# Substitutions in a minibinder against a Radiobacillus oxidoreductase

The target was an NAD(P)-dependent oxidoreductase from Radiobacillus.

Target sequence: MIVIHNCFHWIGYHLIQKFLEEGYEVTGCDSIQSEKKENLHMFVGRNSHFEFVDTLPENRIADNDVIYIDVQSNLLSIQNQQNDTHTINIPMLFGPFMDRDKDGFYEKENYISFDSETFQEEAIWIDDYMEVLWSILMDNPSSKDWVVKPFSKSVRQEEDEDNVLYIRQTEPTANRLKQLEEHYQTFANIY

Starting binder sequence: PPETLEEAIALHAERFAERFEAVREAMRLAGYFDGGGISEDEYFDEDYYRYHYNQSLPRFLAELQ

Folding the sequences together gives this model.
Amino acid sequence: MIVIHNCFHWIGYHLIQKFLEEGYEVTGCDSIQSEKKENLHMFVGRNSHFEFVDTLPENRIADNDVIYIDVQSNLLSIQNQQNDTHTINIPMLFGPFMDRDKDGFYEKENYISFDSETFQEEAIWIDDYMEVLWSILMDNPSSKDWVVKPFSKSVRQEEDEDNVLYIRQTEPTANRLKQLEEHYQTFANIY
Amino acid sequence: PPETLEEAIALHAERFAERFEAVREAMRLAGYFDGGGISEDEYFDEDYYRYHYNQSLPRFLAELQ
Repeated sequence: MIVIHNCFHWIGYHLIQKFLEEGYEVTGCDSIQSEKKENLHMFVGRNSHFEFVDTLPENRIADNDVIYIDVQSNLLSIQNQQNDTHTINIPMLFGPFMDRDKDGFYEKENYISFDSETFQEEAIWIDDYMEVLWSILMDNPSSKDWVVKPFSKSVRQEEDEDNVLYIRQTEPTANRLKQLEEHYQTFANIY
Repeated sequence: PPETLEEAIALHAERFAERFEAVREAMRLAGYFDGGGISEDEYFDEDYYRYHYNQSLPRFLAELQ
């Protein structure tokens, strides 16, 4: 079973969808204090394998059959089935329901335009991140603090760091941005 | 802005109704219910979503002060 805290953060929403797609039971916990979180709750809240709770039972946190994931601002904090806590960073992600305006988004305090070289070189599509995250969680249950970075041909080989993973894009960024813009036009009121 | 407690409570309820219908319409137009799975009416159990939405009422009222 998977338990996700802050589950209606936009990245949390994608975690819910990924684990449900993989056939897991998912329990989500969040304080629904924004219009966006209320909207995302409606988007996922009726899946028969998803349960939303306002608070987590304390006794269930110690369950060895449960993976706990806390969605924070810059990282995922993960308590694995061995009760070890480790982290995976959140890189520059983009995808459905990301926090954005018409032309770009804020990363920390910096505005990043979708047209910028920074976005084109560093952005990682949410589904590609979810696949790497899935691989870390299921195939390598080590308690490392992982750093996930975009792969680029212009980056020199730093492959000898054993806690760094490079994500290769499965499609060009322009194709994913077009997909995102179509989604944004359809669902703008929910973003 | 609402001038009375009764107006604030009504505004909070009106916001739910607006968002509930907006999300429902967006998912319908995107074809989420075209595949023969769960029906739109079964998915959008208004009592379920209203229950969870109403947990925010005390905070909504406090923020208006």

All structures and outcomes described here were predicted by computation, and none was measured experimentally.

## 1. L29R and Y32E

With L29R and Y32E, the modelled interface was essentially unchanged. In the binder's first helix, L29 had made no persistent contact, and R29 only grazed target T186. Loop residue Y32 had rested on target F43 and F187, contacts that glutamate did not keep. Binder Y49 gained a hydrogen bond to the target's R46 backbone, possibly offsetting the loss. The starting sequence remained the baseline for comparison.

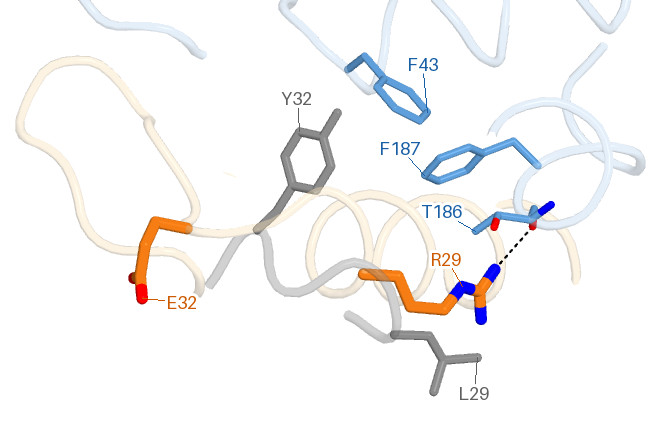
Y32E and L29R are shown with target F43, T186 and F187, with old side chains in gray, new ones in orange and target residues in blue. Only one of the repeated predictions is pictured each time, with dashes for its possible hydrogen bonds; the text follows the consensus of the predictions, so the two can differ.

## 2. R19Y and F20R

The modelled interface deteriorated with R19Y and F20R, and the pair was discarded. In the first helix, R19 had formed salt bridges with target E35 and E38, while F20 lay against target M42. The variant could not be placed reliably. Removing a complementary charge or putting a charge beside nonpolar methionine could each have been responsible.

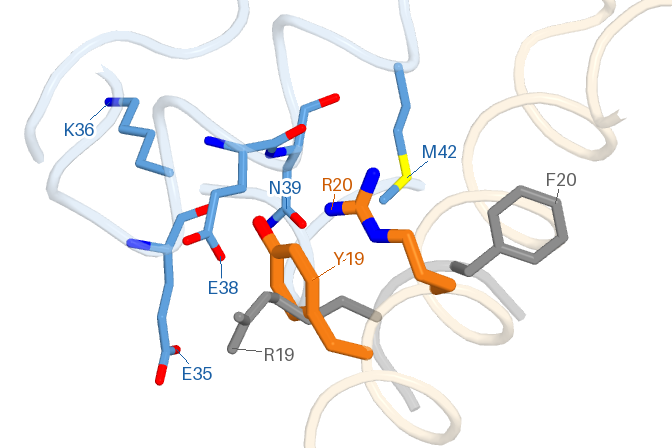
R19Y and F20R are overlaid on the baseline pose near target E35, E38, N39 and M42.

## 3. H52N

H52N caused the modelled interface to deteriorate and was not kept. H52, in the binder's second helix, had leaned against target H41 and F52. The smaller asparagine may have covered these rings less well in this background, although the variant's position was too uncertain to tell.

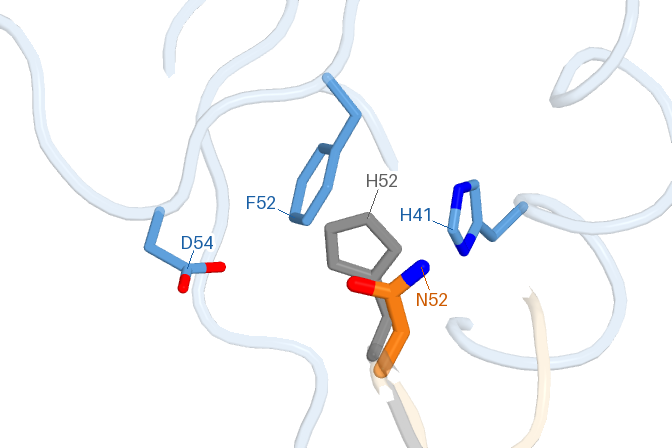
H52N is shown with target H41, F52 and D54.

## 4. F44Y and Y53F

F44Y and Y53F improved the modelled interface greatly and gave a new baseline. Loop residue F44 had only brushed target M42, whereas tyrosine, with its added hydroxyl, hydrogen-bonded to that residue's backbone. In the second helix, Y53 had touched target E38, but F53 made no lasting contact.

Nearby, binder Y43 and Y48 gained hydrogen bonds to the backbones of target R46 and H41, respectively, while binder Y49 lost its bond to the M42 backbone. The benefit may have reflected this wider rearrangement and could not be assigned to either substitution.

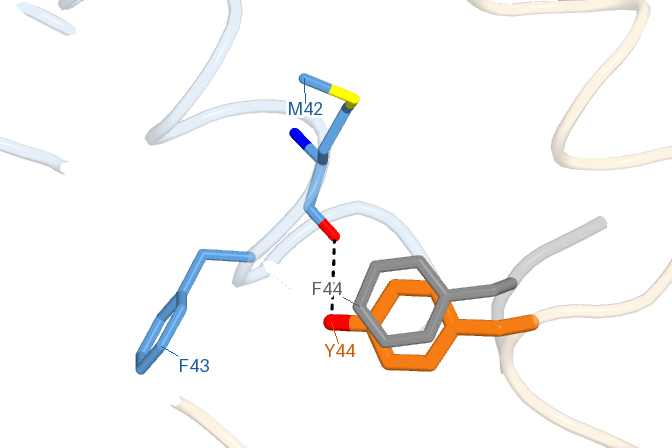
F44Y is shown with target M42 and F43.

## 5. R19E

After R19E, the modelled interface deteriorated sharply, so the baseline stood. R19 had lain along target E35 and N39, forming a salt bridge with E38 and a hydrogen bond with N39. Glutamate lost those bonds and brought a negative charge close to E35. Binder Y43 also lost hydrogen bonds to the target backbone. This acidic patch appeared to favor a positive partner.

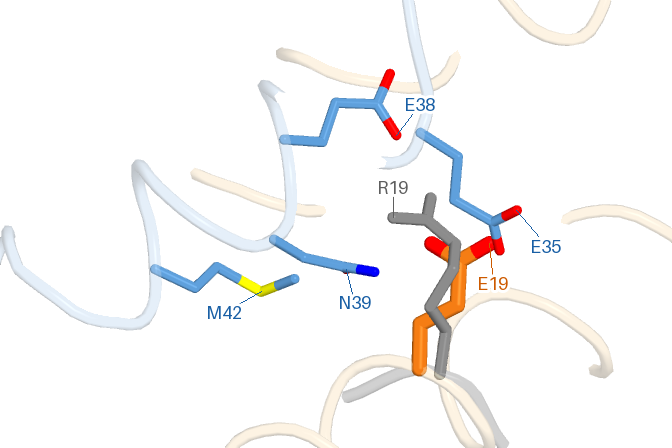
R19E is shown with target E35, E38, N39 and M42.

## 6. F20V and A30V

Combining F20V with A30V made the modelled interface deteriorate severely, and neither was retained. These first-helix positions had contacted target M42 and F187, respectively. No dependable placement emerged for the variant. Valine may have been too short at position 20 or too bulky at 30, and its branched side chain is generally less suited to helices.

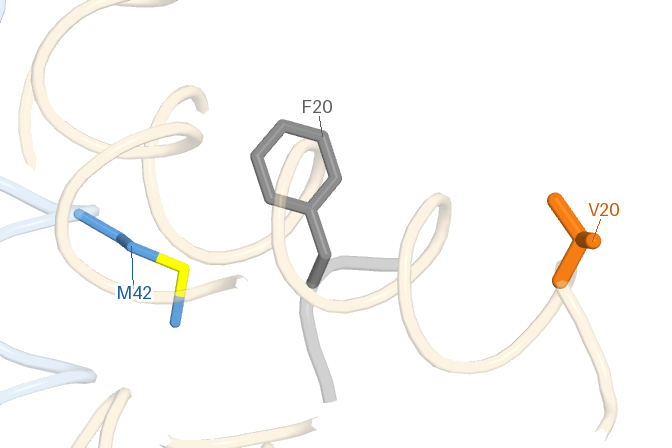
F20V is overlaid on the baseline pose beside target M42.

## 7. Q55L

The modelled interface improved with Q55L, which joined the baseline. Q55, in the second helix, had no consistent partner, whereas leucine lightly touched target H41. Binder L29 also came to rest on target F187, and binder Y48 gained a hydrogen bond to the target's G45 backbone, although binder R19 and E42 lost some contact. Leucine probably offered the histidine ring a better nonpolar neighbor, but so light a touch may not explain the whole gain.

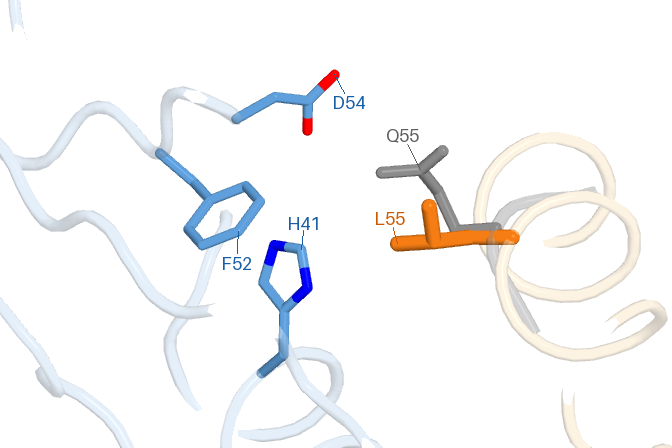
Q55L is shown with target H41, F52 and D54.

## 8. F16W, Y32F and Y43Q

This design combined F16W, Y32F and Y43Q, and its modelled interface deteriorated markedly. W16 preserved the first helix's contact with target M42, and F32 settled against target F43 where Y32 had only skimmed N47. Loop residue Y43 had hydrogen-bonded to the backbone of target F43, V44 and R46 and lain against R46; glutamine kept none of this. That loss was the likeliest cause, though it was not isolated. The baseline was unchanged.

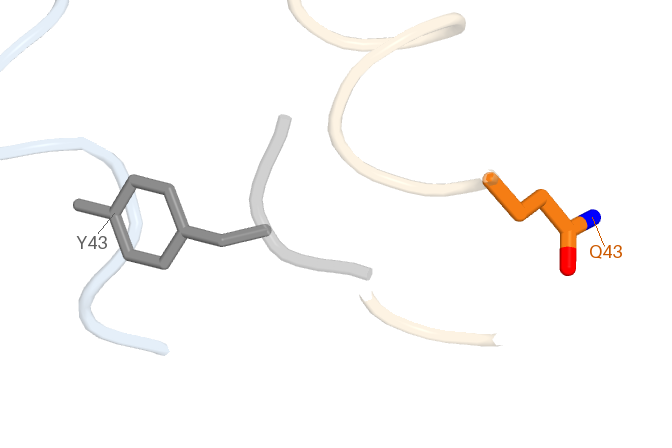
Y43Q is shown with the previous binder overlaid on the new pose, with no target residue near enough to be drawn.

## 9. R59K

R59K led to a large deterioration of the modelled interface and was dropped. From the second helix, R59 had reached across target Q33, S34 and E38, forming a salt bridge with E38. Lysine still touched Q33 and hydrogen-bonded to its backbone, but the salt bridge disappeared, as did binder S56's contact with E38. Charge alone seemed insufficient, perhaps because the site suited arginine's longer reach and broad guanidinium group.

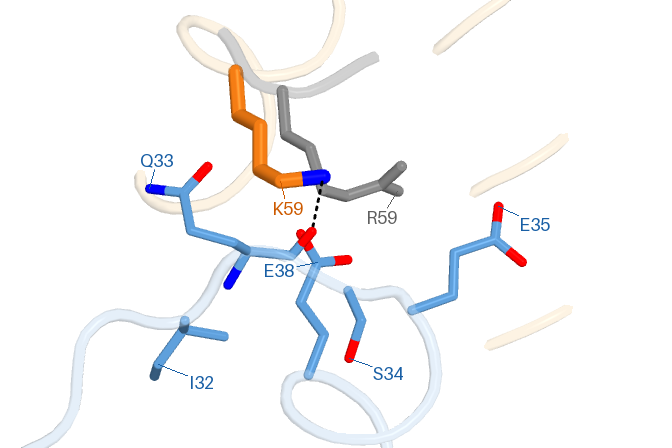
R59K is shown with target Q33, S34, E35 and E38.

## 10. Y44T and L55H

Under Y44T and L55H, the modelled interface deteriorated strongly, leaving the baseline in place. Binder Y44 had hydrogen-bonded to the backbone of target M42 and F43, and binder L55 had grazed target H41. The variant's arrangement was uncertain. Threonine removed a large ring from the loop, while histidine reintroduced polarity at position 55, and either might have contributed.

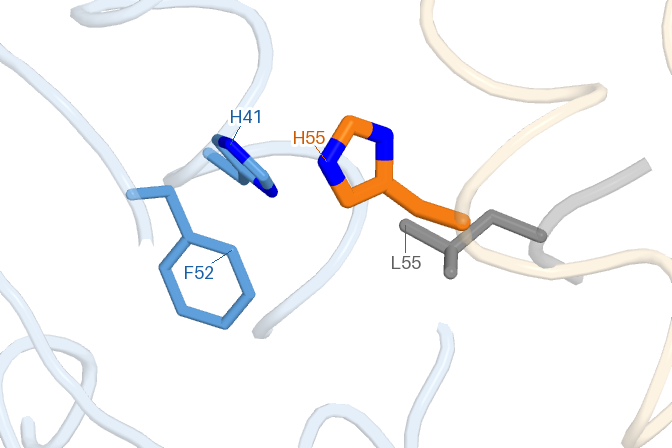
L55H is shown with target H41 and F52.

## 11. E25K

The modelled interface deteriorated substantially with E25K, which was set aside. Neither side chain at this first-helix position held a stable contact with the target. Nevertheless, the binder shifted: its A26 left target I190, its L29 left target F187, and its Y43 lost a hydrogen bond to the target's V44 backbone. Direct contacts did not explain why the charge reversal had this effect.

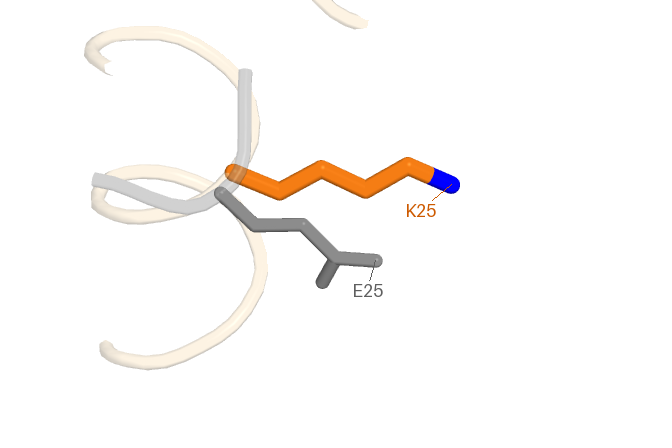
E25K is shown with the previous binder overlaid on the new pose, with no target residue within drawing range.

## 12. A26L, Y43D and R59Q

Together, A26L, Y43D and R59Q made the modelled interface deteriorate steeply, and none was adopted. No trustworthy pose was obtained. A26, in the first helix, had fitted against target F43, F187 and I190, where leucine may have lacked room. The other substitutions removed the tyrosine that bonded to the target backbone and the arginine paired with target E38, so several causes were plausible.

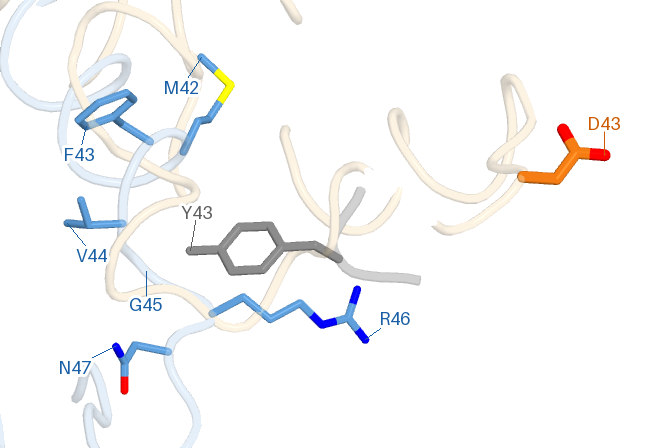
Y43D is overlaid on the baseline pose near target M42, F43, V44 and R46.

## 13. A30G, Y44F and H52N

With A30G, Y44F and H52N, the modelled interface improved, and this design became the baseline. The faint contacts of binder position 30 moved from target F43 and F187 to T186 and F187. Restoring F44 removed that position's hydrogen bonds to the target backbone, and N52 touched target M42 without reaching H41 as histidine had. Meanwhile, binder R19 gained contact with target E38, binder Y32 met target F43, and binder E42 regained a backbone hydrogen bond to target R46.

No single substitution could be credited. The Y44 hydroxyl was evidently dispensable here, and H52N, unfavorable alone in design 3, appeared to depend on its surroundings.

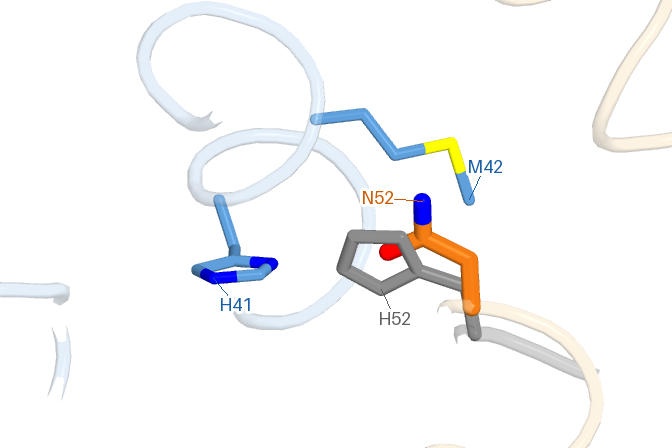
H52N is shown with target H41 and M42.

## 14. Y43D

On its own, Y43D produced a severe deterioration of the modelled interface and was not carried forward. Aspartate still touched target R46 and kept the hydrogen bond made through the binder's backbone, but lost tyrosine's bonds to the backbone of target M42 and F43. Binder E42's bond to R46 also vanished. As with glutamine in design 8, a shorter polar side chain apparently could not replace a hydroxyl held out on a rigid ring.

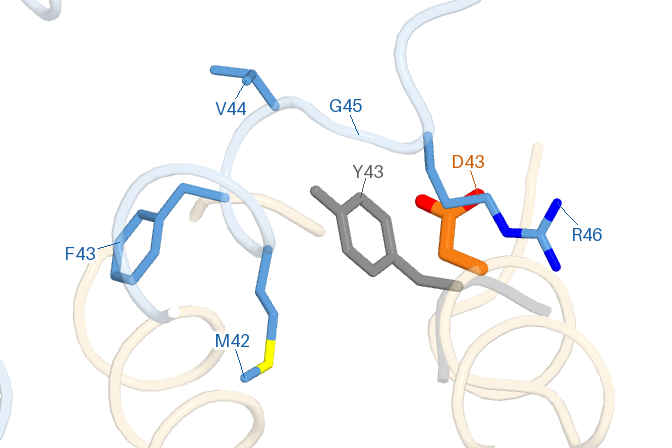
Y43D is shown with target M42, F43, V44, G45 and R46.

## 15. F20V, Y32T and R59H

The modelled interface deteriorated greatly with F20V, Y32T and R59H, so the baseline was retained. The original binder residues had engaged target M42, target F43 and the target's Q33, S34 and E38 patch, respectively. The variant had no well-defined placement. Reduced nonpolar coverage and loss of the E38 salt bridge were both possible causes, since histidine is shorter than arginine and usually neutral.

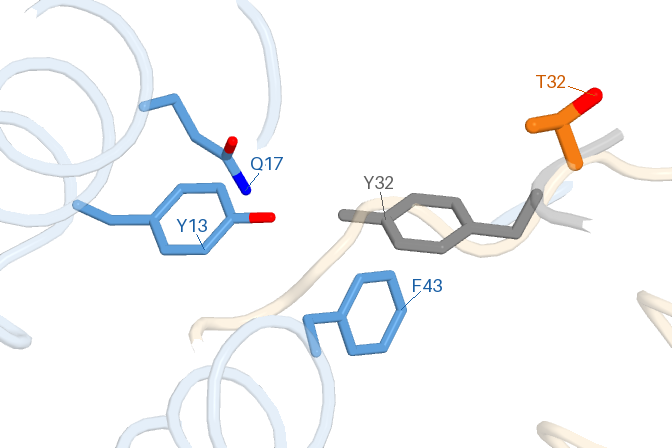
Y32T is overlaid on the baseline pose near target Y13, Q17 and F43.

## 16. Y48I

Y48I made the modelled interface deteriorate and was discarded. Y48, in the second helix, had spread over target M42, G45 and R46 and hydrogen-bonded to the M42 backbone. Isoleucine retained only the R46 contact. Binder I38 also reached R46, but this apparently did not compensate for the missing ring and hydroxyl.

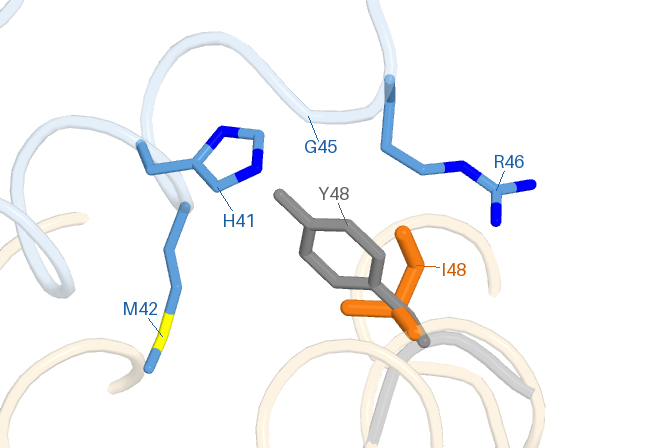
Y48I is shown with target H41, M42, G45 and R46.

## 17. V23R and G30A

A large deterioration of the modelled interface followed V23R and G30A, and the baseline stood. V23, in the first helix, had nestled among target N39, M42, F43 and I190, while G30 only skimmed T186 and F187. The variant could not be positioned with confidence. A long, charged side chain in valine's mostly nonpolar site was the more probable cause, as alanine had occupied position 30 in earlier baselines.

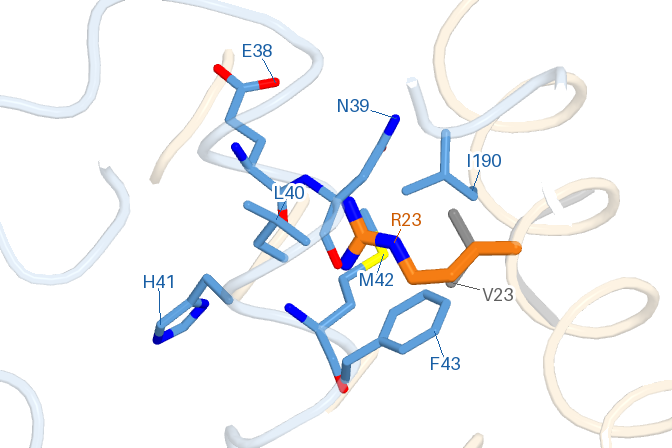
V23R is overlaid on the baseline pose among target N39, M42, F43 and I190.

## 18. D45E and Y48Q

With D45E and Y48Q, the modelled interface deteriorated, and the pair was not kept. In the binder's loop, E45 preserved aspartate's salt bridge with target R46. Q48 touched only R46, losing tyrosine's contacts with target M42 and G45 and its hydrogen bond to the M42 backbone. The resemblance to design 16 pointed to position 48, although D45E was not tested alone.

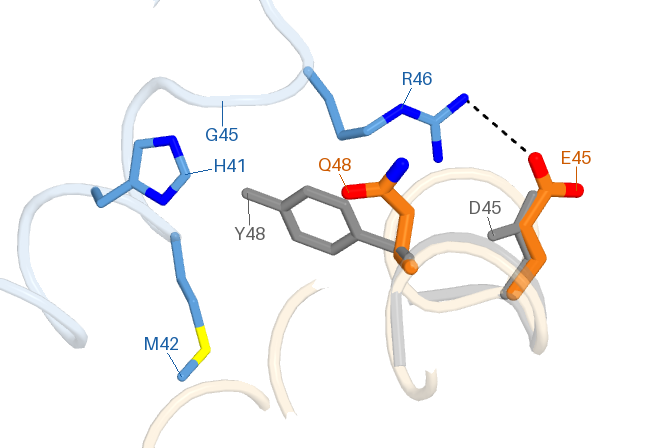
Y48Q and D45E are shown with target H41, M42, G45 and R46.

## The resulting binder and the target's preferences

Design 13 was the best overall, with a confidently modelled interface that was greatly improved over the start. It carried A30G, H52N, Y53F and Q55L, position 44 having returned to phenylalanine.

Final binder sequence: PPETLEEAIALHAERFAERFEAVREAMRLGGYFDGGGISEDEYFDEDYYRYNFNLSLPRFLAELQ

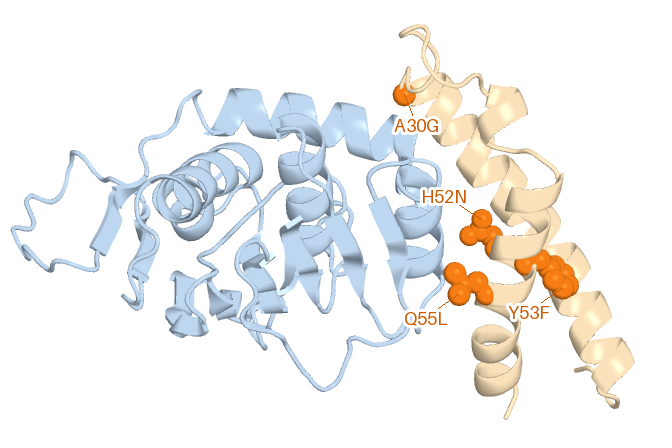
The final complex is shown with the target in pale blue, the binder in pale orange and side chains differing from the start as orange spheres.

The predictions favored nonpolar coverage of target M42, F43, F187 and I190, supplied by binder F16, F20, V23, A26, M27 and Y32. Compact side chains at 23 and 26 and an aromatic one at 20 seemed preferable, although these positions were changed only in combinations. Leucine was favored over glutamine at binder position 55, beside target H41.

Single substitutions gave the clearest guidance on polar contacts. The predictions favored arginines at binder positions 19 and 59, paired with target E38, and tyrosines at 43 and 48, bonded to the target backbone around M42 and lying against R46. An acidic residue at binder position 45 complemented target R46. The models disfavored a negative charge at binder position 19, lysine at 59 or 25, and nonaromatic replacements for the tyrosines at 43 and 48.